A lone tyrosine stands among charged side chains and leucines on one largely helical patch of an archaeal OsmC family peroxiredoxin, the target of this 83-residue minibinder.

Target sequence: MEGKVEWTGATTLSGINSDGGRISLDWENGPSPMQVVLQCAGACSLIDLIEGVKGREVRSAYVELTSERAEDFPKVFTKIHMSYHLDTDAPLALLTRLAEKSHEKYCSVGNMIRSTAAITWSIHT

Starting binder: GVHPADIGLPPEEQERRRFWRRQNRQVAREERQIRRLARQLAELGLSERAVIREAYQNPDGREAIRELRRLVRRLRRERRAAQ

In silico complex, binder last:
């Protein structure tokens, strides 16, 4: 996996991945690098829920993210809470099993972050 | 064998998709059992729909089934004792 991050003037950055995907950052006005990391942590596990319930009706899905960071540098995340909201006919037992396994194994982003942050989650249907 | 939708995926992605399919099948079996128990409870005077709705909100499907089984047994016992 390869990529490039380029300064595009003022406080803005453009990231380009080897497959051509792009991301924009702005360290003063947002999204900042830490904001993007938080979004990626939520996205990684939400994808597992969405993919894991395929075959059932899902009308909407999102995750609300809250976090705490260390007071001093390095100001790493110390806590992240993920509140999943799905409008679906899937039983909560399915979503719970999918979320448990995502956090345990399949979410690589979350597993990288867990070395320095406590990650908790809840599911709302 | 390799599921048709997984052909061409890396082995680790195939494993994850197998896990998802397995959980869906297991929960589908639990859902059928919950519906069966809900019908029995409806015969005993409860709302079938309300029983299913409550059971679907339990994050542990096995525990939901155990609770429903206990309730069926208790209500049948009470009905017999009232005769």
């Amino acid at each position: 996996m390869e990529g490039k991050v380029e300064w595009t003037g003022a406080t803005t950055l453009s990231g380009i991945n080897s497959d051509g995907g792009r991301i924009s950052l702005d360290w003063e006005n947002g999204p900042s690098p830490m904001q993007v990391v938080l979004q990626c942590a939520g996205a990684c596990s939400l994808i597992d829920l969405i993919e894991g319930v395929k075959g059932r009706e899902v009308r909407s899905a999102y995750v609300e993210l809250t976090s705490e960071r260390a007071e001093d540098f390095p100001k790493v995340f110390t806590k992240i809470h993920m509140s999943y909201h799905l409008d679906t006919d899937a039983p909560l037992a399915l979503l719970t099993r999918l979320a448990e396994k995502s956090h345990e194994k399949y979410c690589s982003v979350g597993n990288m972050i867990r070395s320095t942050a406590a990650i908790t989650w809840s599911i709302h249907t | 064998g390799v599921h048709p939708a997984d052909i061409g995926l890396p082995p680790e992605e195939q494993e994850r998709r197998r896990f998802w399919r397995r959980q869906n099948r297991q929960v589908a079996r639990e859902e059928r059992q919950i519906r069966r128990l809900a019908r029995q409870l409806a015969e005993l005077g409860l709302s079938e729909r309300a029983v299913i709705r409550e059971a679907y909100q339990n994050p542990d499907g096995r525990e939901a089934i155990r609770e429903l089984r206990r309730l069926v047994r208790r209500l049948r016992r009470e009905r017999r004792a009232a005769q």

Nothing here is measured: the structures are predicted, and each mutation is judged by how its modelled interface is rated. Every candidate is built on, and compared with, the best design so far, called the incumbent. Mutations are always in the binder.

Problem: A28, on binder helix 1, grazes target R56. How does A28L fare?

Solution: It ranks lower. Leucine rests against R56, but binder N24 loses contact with target L94, so the added bulk may disturb its neighbor.

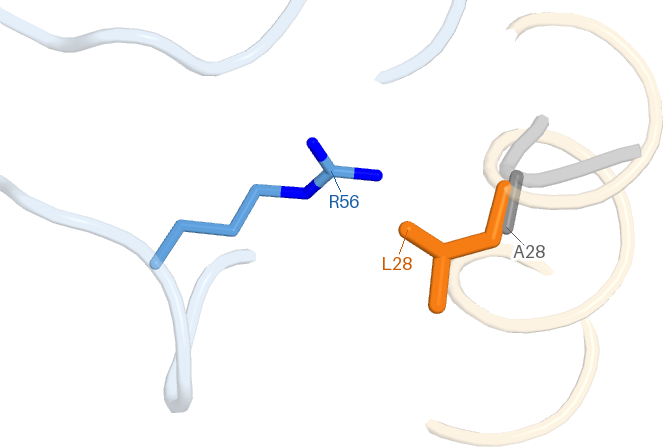
A28L beside target R56, with the old side chain gray, the new one orange and target residues blue. Only one of the repeated predictions is pictured each time, with dashes for its possible hydrogen bonds; a bond that most other predictions lack is treated as absent in the text.

Problem: What does R16K+F19P do to helix 1?

Solution: It ranks far worse, and the binder cannot be placed reliably. R16 had formed a salt bridge with target D48 and touched Y106, while F19 lay against target K101 and Y106. Proline probably disrupts the helix, though neither mutation is isolated.

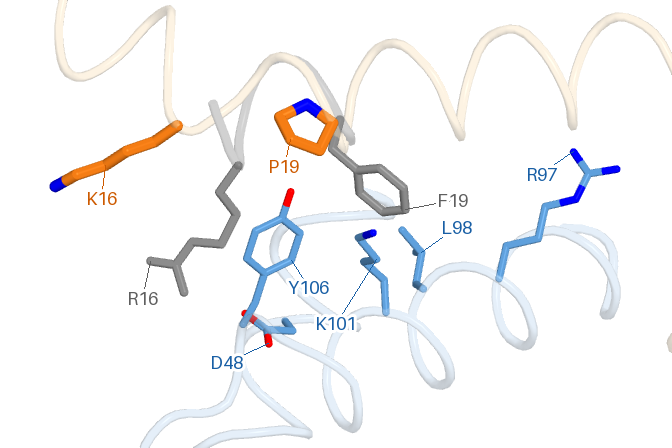
R16K+F19P laid onto the incumbent's pose, near target D48, K101 and Y106.

Problem: How does F19D+Q23A compare?

Solution: It is far inferior by the score, with no dependable binding mode. It removes the ring beside target K101 and Y106 and shortens a glutamine that skims target L94 and R97. This candidate alone cannot separate the two effects.

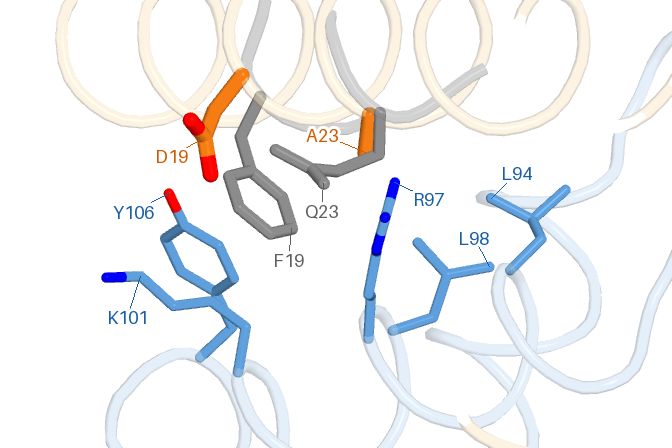
F19D+Q23A laid onto the incumbent's pose, near target L94, R97, K101 and Y106.

Problem: E31D keeps the charge on a shorter side chain. What follows?

Solution: It is predicted to destabilize the complex greatly, leaving the pose uncertain. E31 pairs with target R56 and leans on target P91; aspartate may lack the reach to do both.

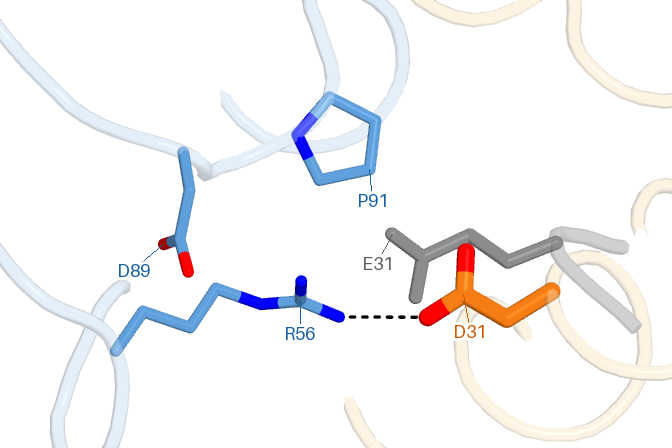
E31D with target R56, D89 and P91.

Problem: Where does V27T, in helix 1, rank?

Solution: Higher, and it becomes the incumbent. Threonine preserves valine's packing against target P91 and L94, and now hydrogen-bonds to target R97. A hydroxyl at similar size seems to suit this partly polar spot. Binder Q23 also gains bonds to R97 and contact with target L98, while binder N24 leaves L94.

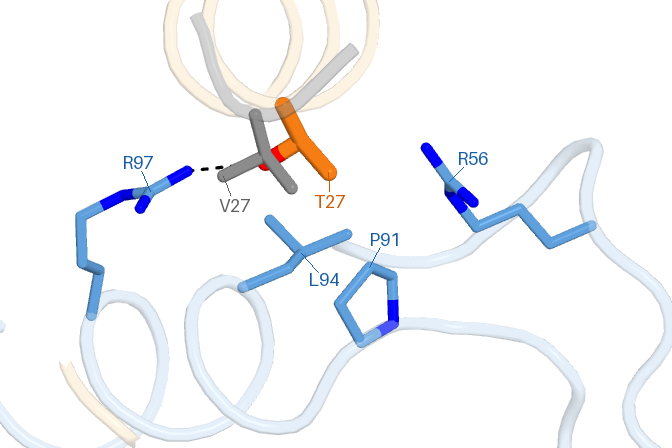
V27T among target R56, P91, L94 and R97.

Problem: What is the effect of F19Q?

Solution: It is computed to be strongly unfavorable, and no convincing pose emerges. Glutamine apparently cannot replace the ring's packing against target K101 and Y106 in this setting.

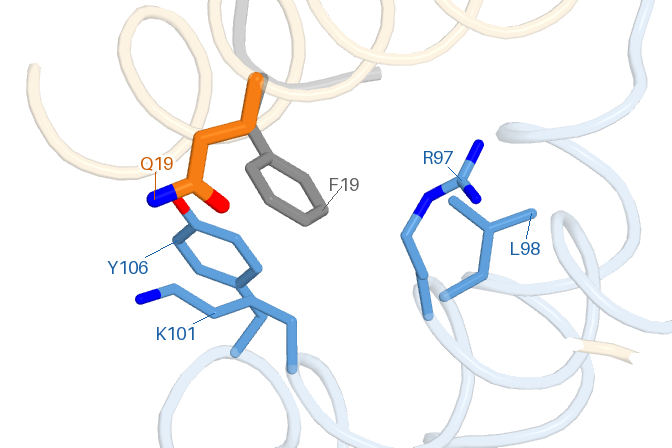
F19Q laid onto the incumbent's pose, near target K101 and Y106.

Problem: How does Q23A fare by itself?

Solution: It ranks better and is carried forward. Alanine gives up glutamine's hydrogen bonds to target R97 and nestles against R97 and L98. Binder E15, R16 and F19 gain contacts with target Y106, C44 and D48, respectively, although binder Q57 loses its bond to target T125. A small, helix-friendly residue may let the helix settle better.

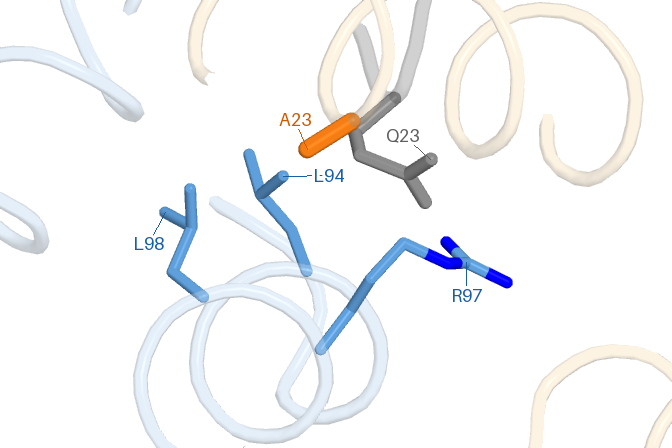
Q23A facing target L94, R97 and L98.

Problem: With T27 and A23 in place, what does F19D do?

Solution: It ranks far lower, without a reliable pose. F19 now touches target D48, L98, K101 and Y106. Aspartate would surrender much of that packing and put a negative charge near D48.

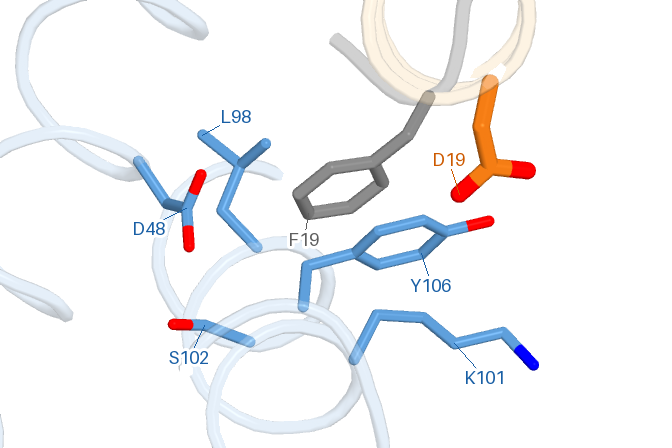
F19D laid onto the incumbent's pose, near target D48, L98, K101 and Y106.

Problem: How does T27I compare with the incumbent?

Solution: It is inferior by the score. Isoleucine contacts target P91, A93 and L94 but cannot hydrogen-bond to R97, and the contacts recently gained by binder E15, R16 and F19 disappear. Gains elsewhere seem not to compensate.

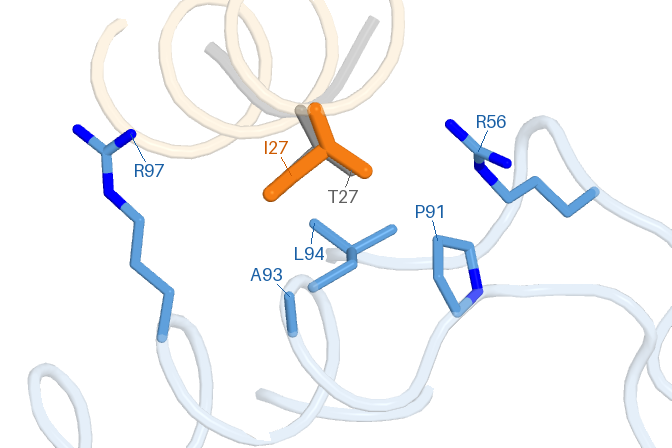
T27I among target P91, A93, L94 and R97.

Problem: What happens with G61N, on helix 3?

Solution: The rank is essentially unchanged, so glycine stays. Asparagine makes fuller contact with target A93, and binder W20 reaches target I47, but binder Q26 loses a hydrogen bond to target R97. These changes may cancel.

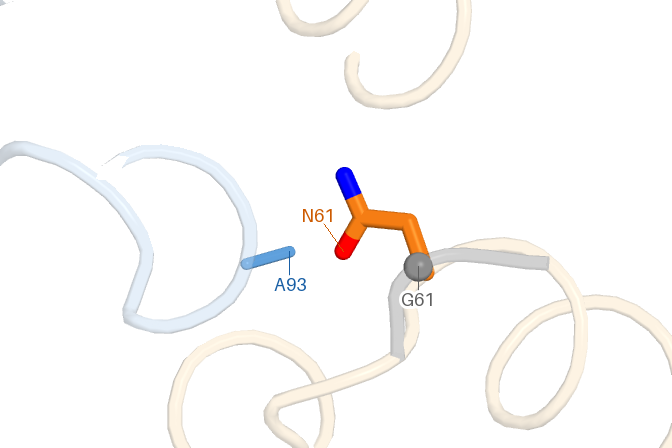
G61N next to target A93.

Problem: A23D+P59I alters helix 1 and a loop. What is the result?

Solution: The candidate ranks far worse, and its placement is uncertain. Aspartate may crowd the spot where alanine meets target R97 and L98, while replacing proline could loosen the loop beside target L92 and T96. Either could be responsible.

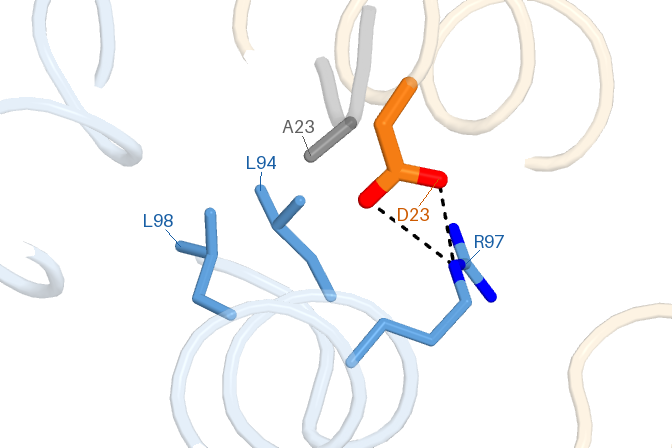
A23D facing target L94, R97 and L98.

Problem: Where does F19D+W20L rank?

Solution: It is predicted to stabilize the complex, and both mutations join the incumbent. D19 still touches target K101 and Y106, adding a salt bridge to the first and a hydrogen bond to the second. Tryptophan had bonded to target D48 and lain along E51 and G52; leucine touches D48 and G52 and reaches L98 and Y106. Binder R16 and R17 both gain salt bridges with target E51.

F19D alone ranked far lower in this same background, so W20L changes its outcome. Leucine plausibly takes over some of the phenylalanine's packing while freeing E51. W20L alone is untested.

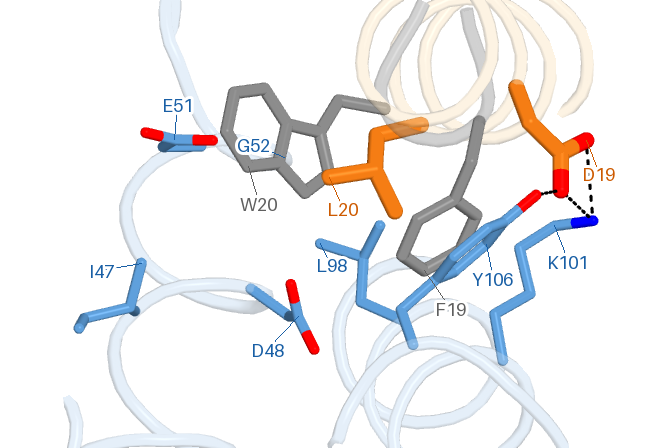
F19D+W20L with target D48, E51, G52, L98, K101 and Y106.

Problem: A28E puts an acid near target R56. How does it fare?

Solution: It ranks about level and is not kept. Like alanine, glutamate only brushes R56, forming no salt bridge.

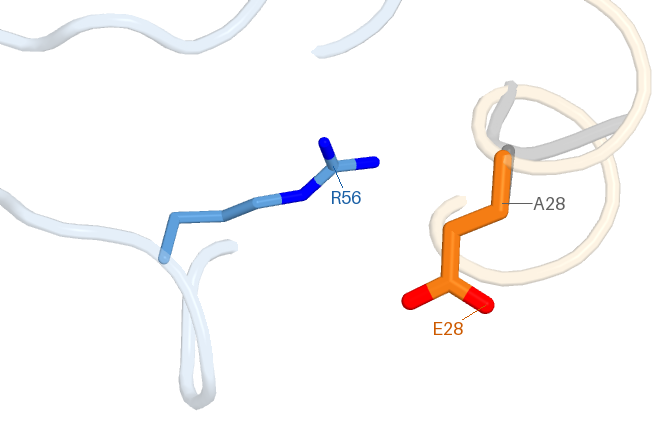
A28E beside target R56.

Problem: What does T27I do alongside D19 and L20?

Solution: It is computed to be unfavorable. Isoleucine touches target A93 and L94 but loses both P91 and the hydrogen bond to R97, again suggesting that the hydroxyl matters.

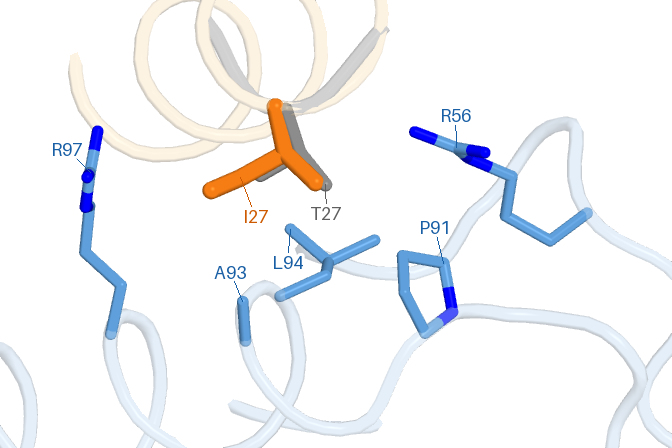
T27I with target P91, A93, L94 and R97.

Problem: How does E30Y+E31G, on helix 1, compare?

Solution: It ranks far lower. E30 had paired with target R97, and E31 with target R56; neither replacement holds a lasting contact. Binder A23 and T27 also lose hold of R97. The missing salt bridges are a likely cause, though their shares are unknown.

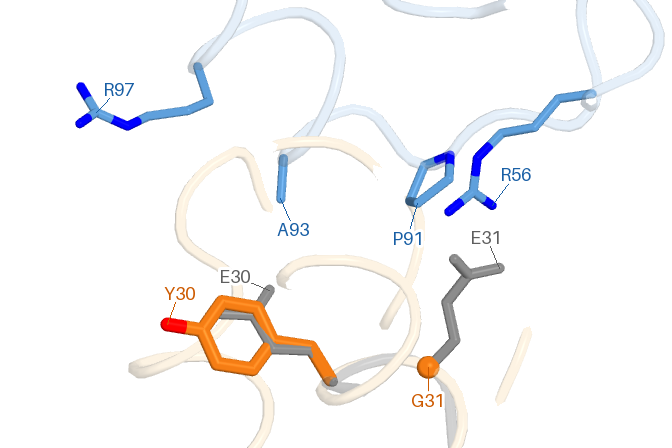
E30Y+E31G near target R56, P91, A93 and R97.

Problem: What is the effect of A28E+E63R?

Solution: It is computed to be roughly neutral, and the incumbent stands. Position 28 still only skims target R56, and position 63, on helix 3, makes no consistent target contact with either charge.

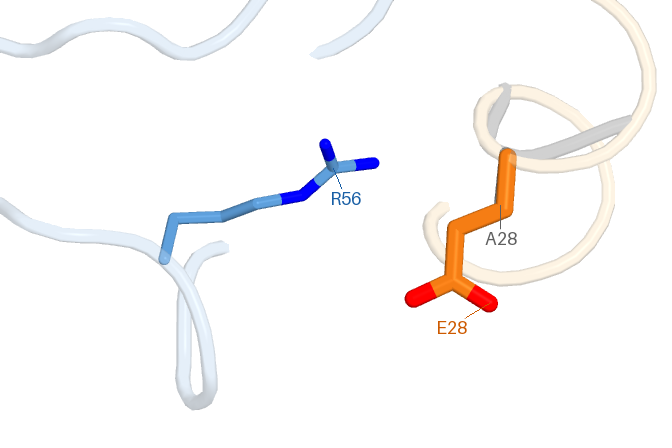
A28E near target R56.

Problem: Where does N24Y, in helix 1, rank?

Solution: It ranks worse. Tyrosine retains contact with target L94 and a hydrogen bond to R56, but loses asparagine's bonds to the backbone of target G52 and K54. Binder L20 also parts from target D48 and Y106. The ring is probably too large to fit this loop as the amide does.

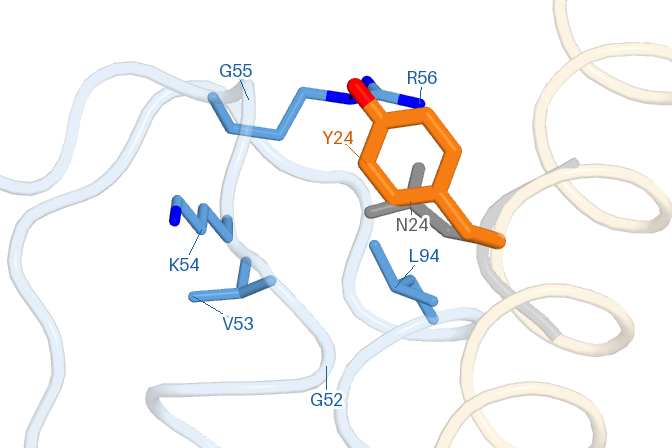
N24Y beside target G52, K54, R56 and L94.

Problem: What does R16L do?

Solution: It is predicted to destabilize the complex severely. Leucine still touches target Y106 but cannot form arginine's salt bridges with target D48 and E51, and binder D19 loses packing against target K101. Nonpolar contact alone appears insufficient here.

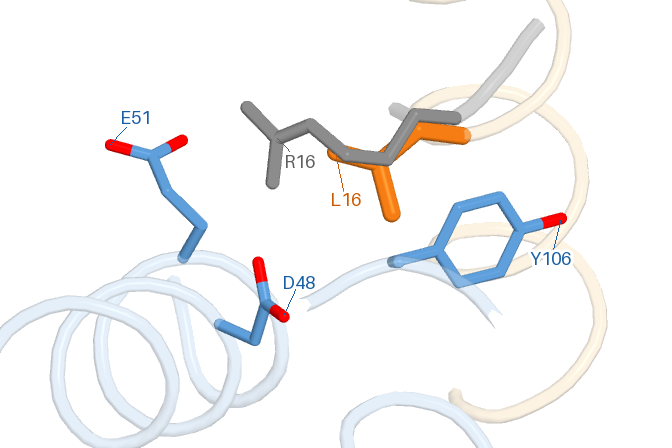
R16L with target D48, E51 and Y106.

The best design overall is F19D+W20L+Q23A+V27T, which ranks far better than the start and has a confidently predicted interface.

Final binder: GVHPADIGLPPEEQERRRDLRRANRQTAREERQIRRLARQLAELGLSERAVIREAYQNPDGREAIRELRRLVRRLRRERRAAQ

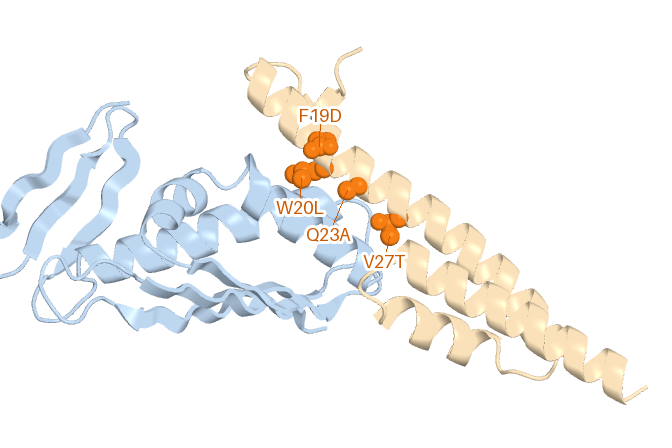
The final complex, with the target pale blue, the binder pale orange and side chains that differ from the start as orange spheres.

The predictions favor a binder whose first helix matches the target's charges: R16 and R17 at the acidic patch of target D48 and E51, and glutamates at 30 and 31 facing target R97 and R56. Between them, they favor compact side chains: alanine at 23, asparagine at 24 to bond with the target's loop backbone, and threonine at 27 to combine packing with a bond to R97. Beside target K101 and Y106, aspartate at 19 is favored together with leucine at 20; with tryptophan at 20, phenylalanine ranks best of those tried. Binder Y56 and P59 add contacts around target L92, though neither is tested alone.

The predictions disfavor removing the charge at 16, shortening the acid at 31, making 19 polar while W20 remains, and adding bulky hydrophobic groups at 24, 27 or 28. The substitutions tried at 61 and 63, and glutamate at 28, offer no computed advantage.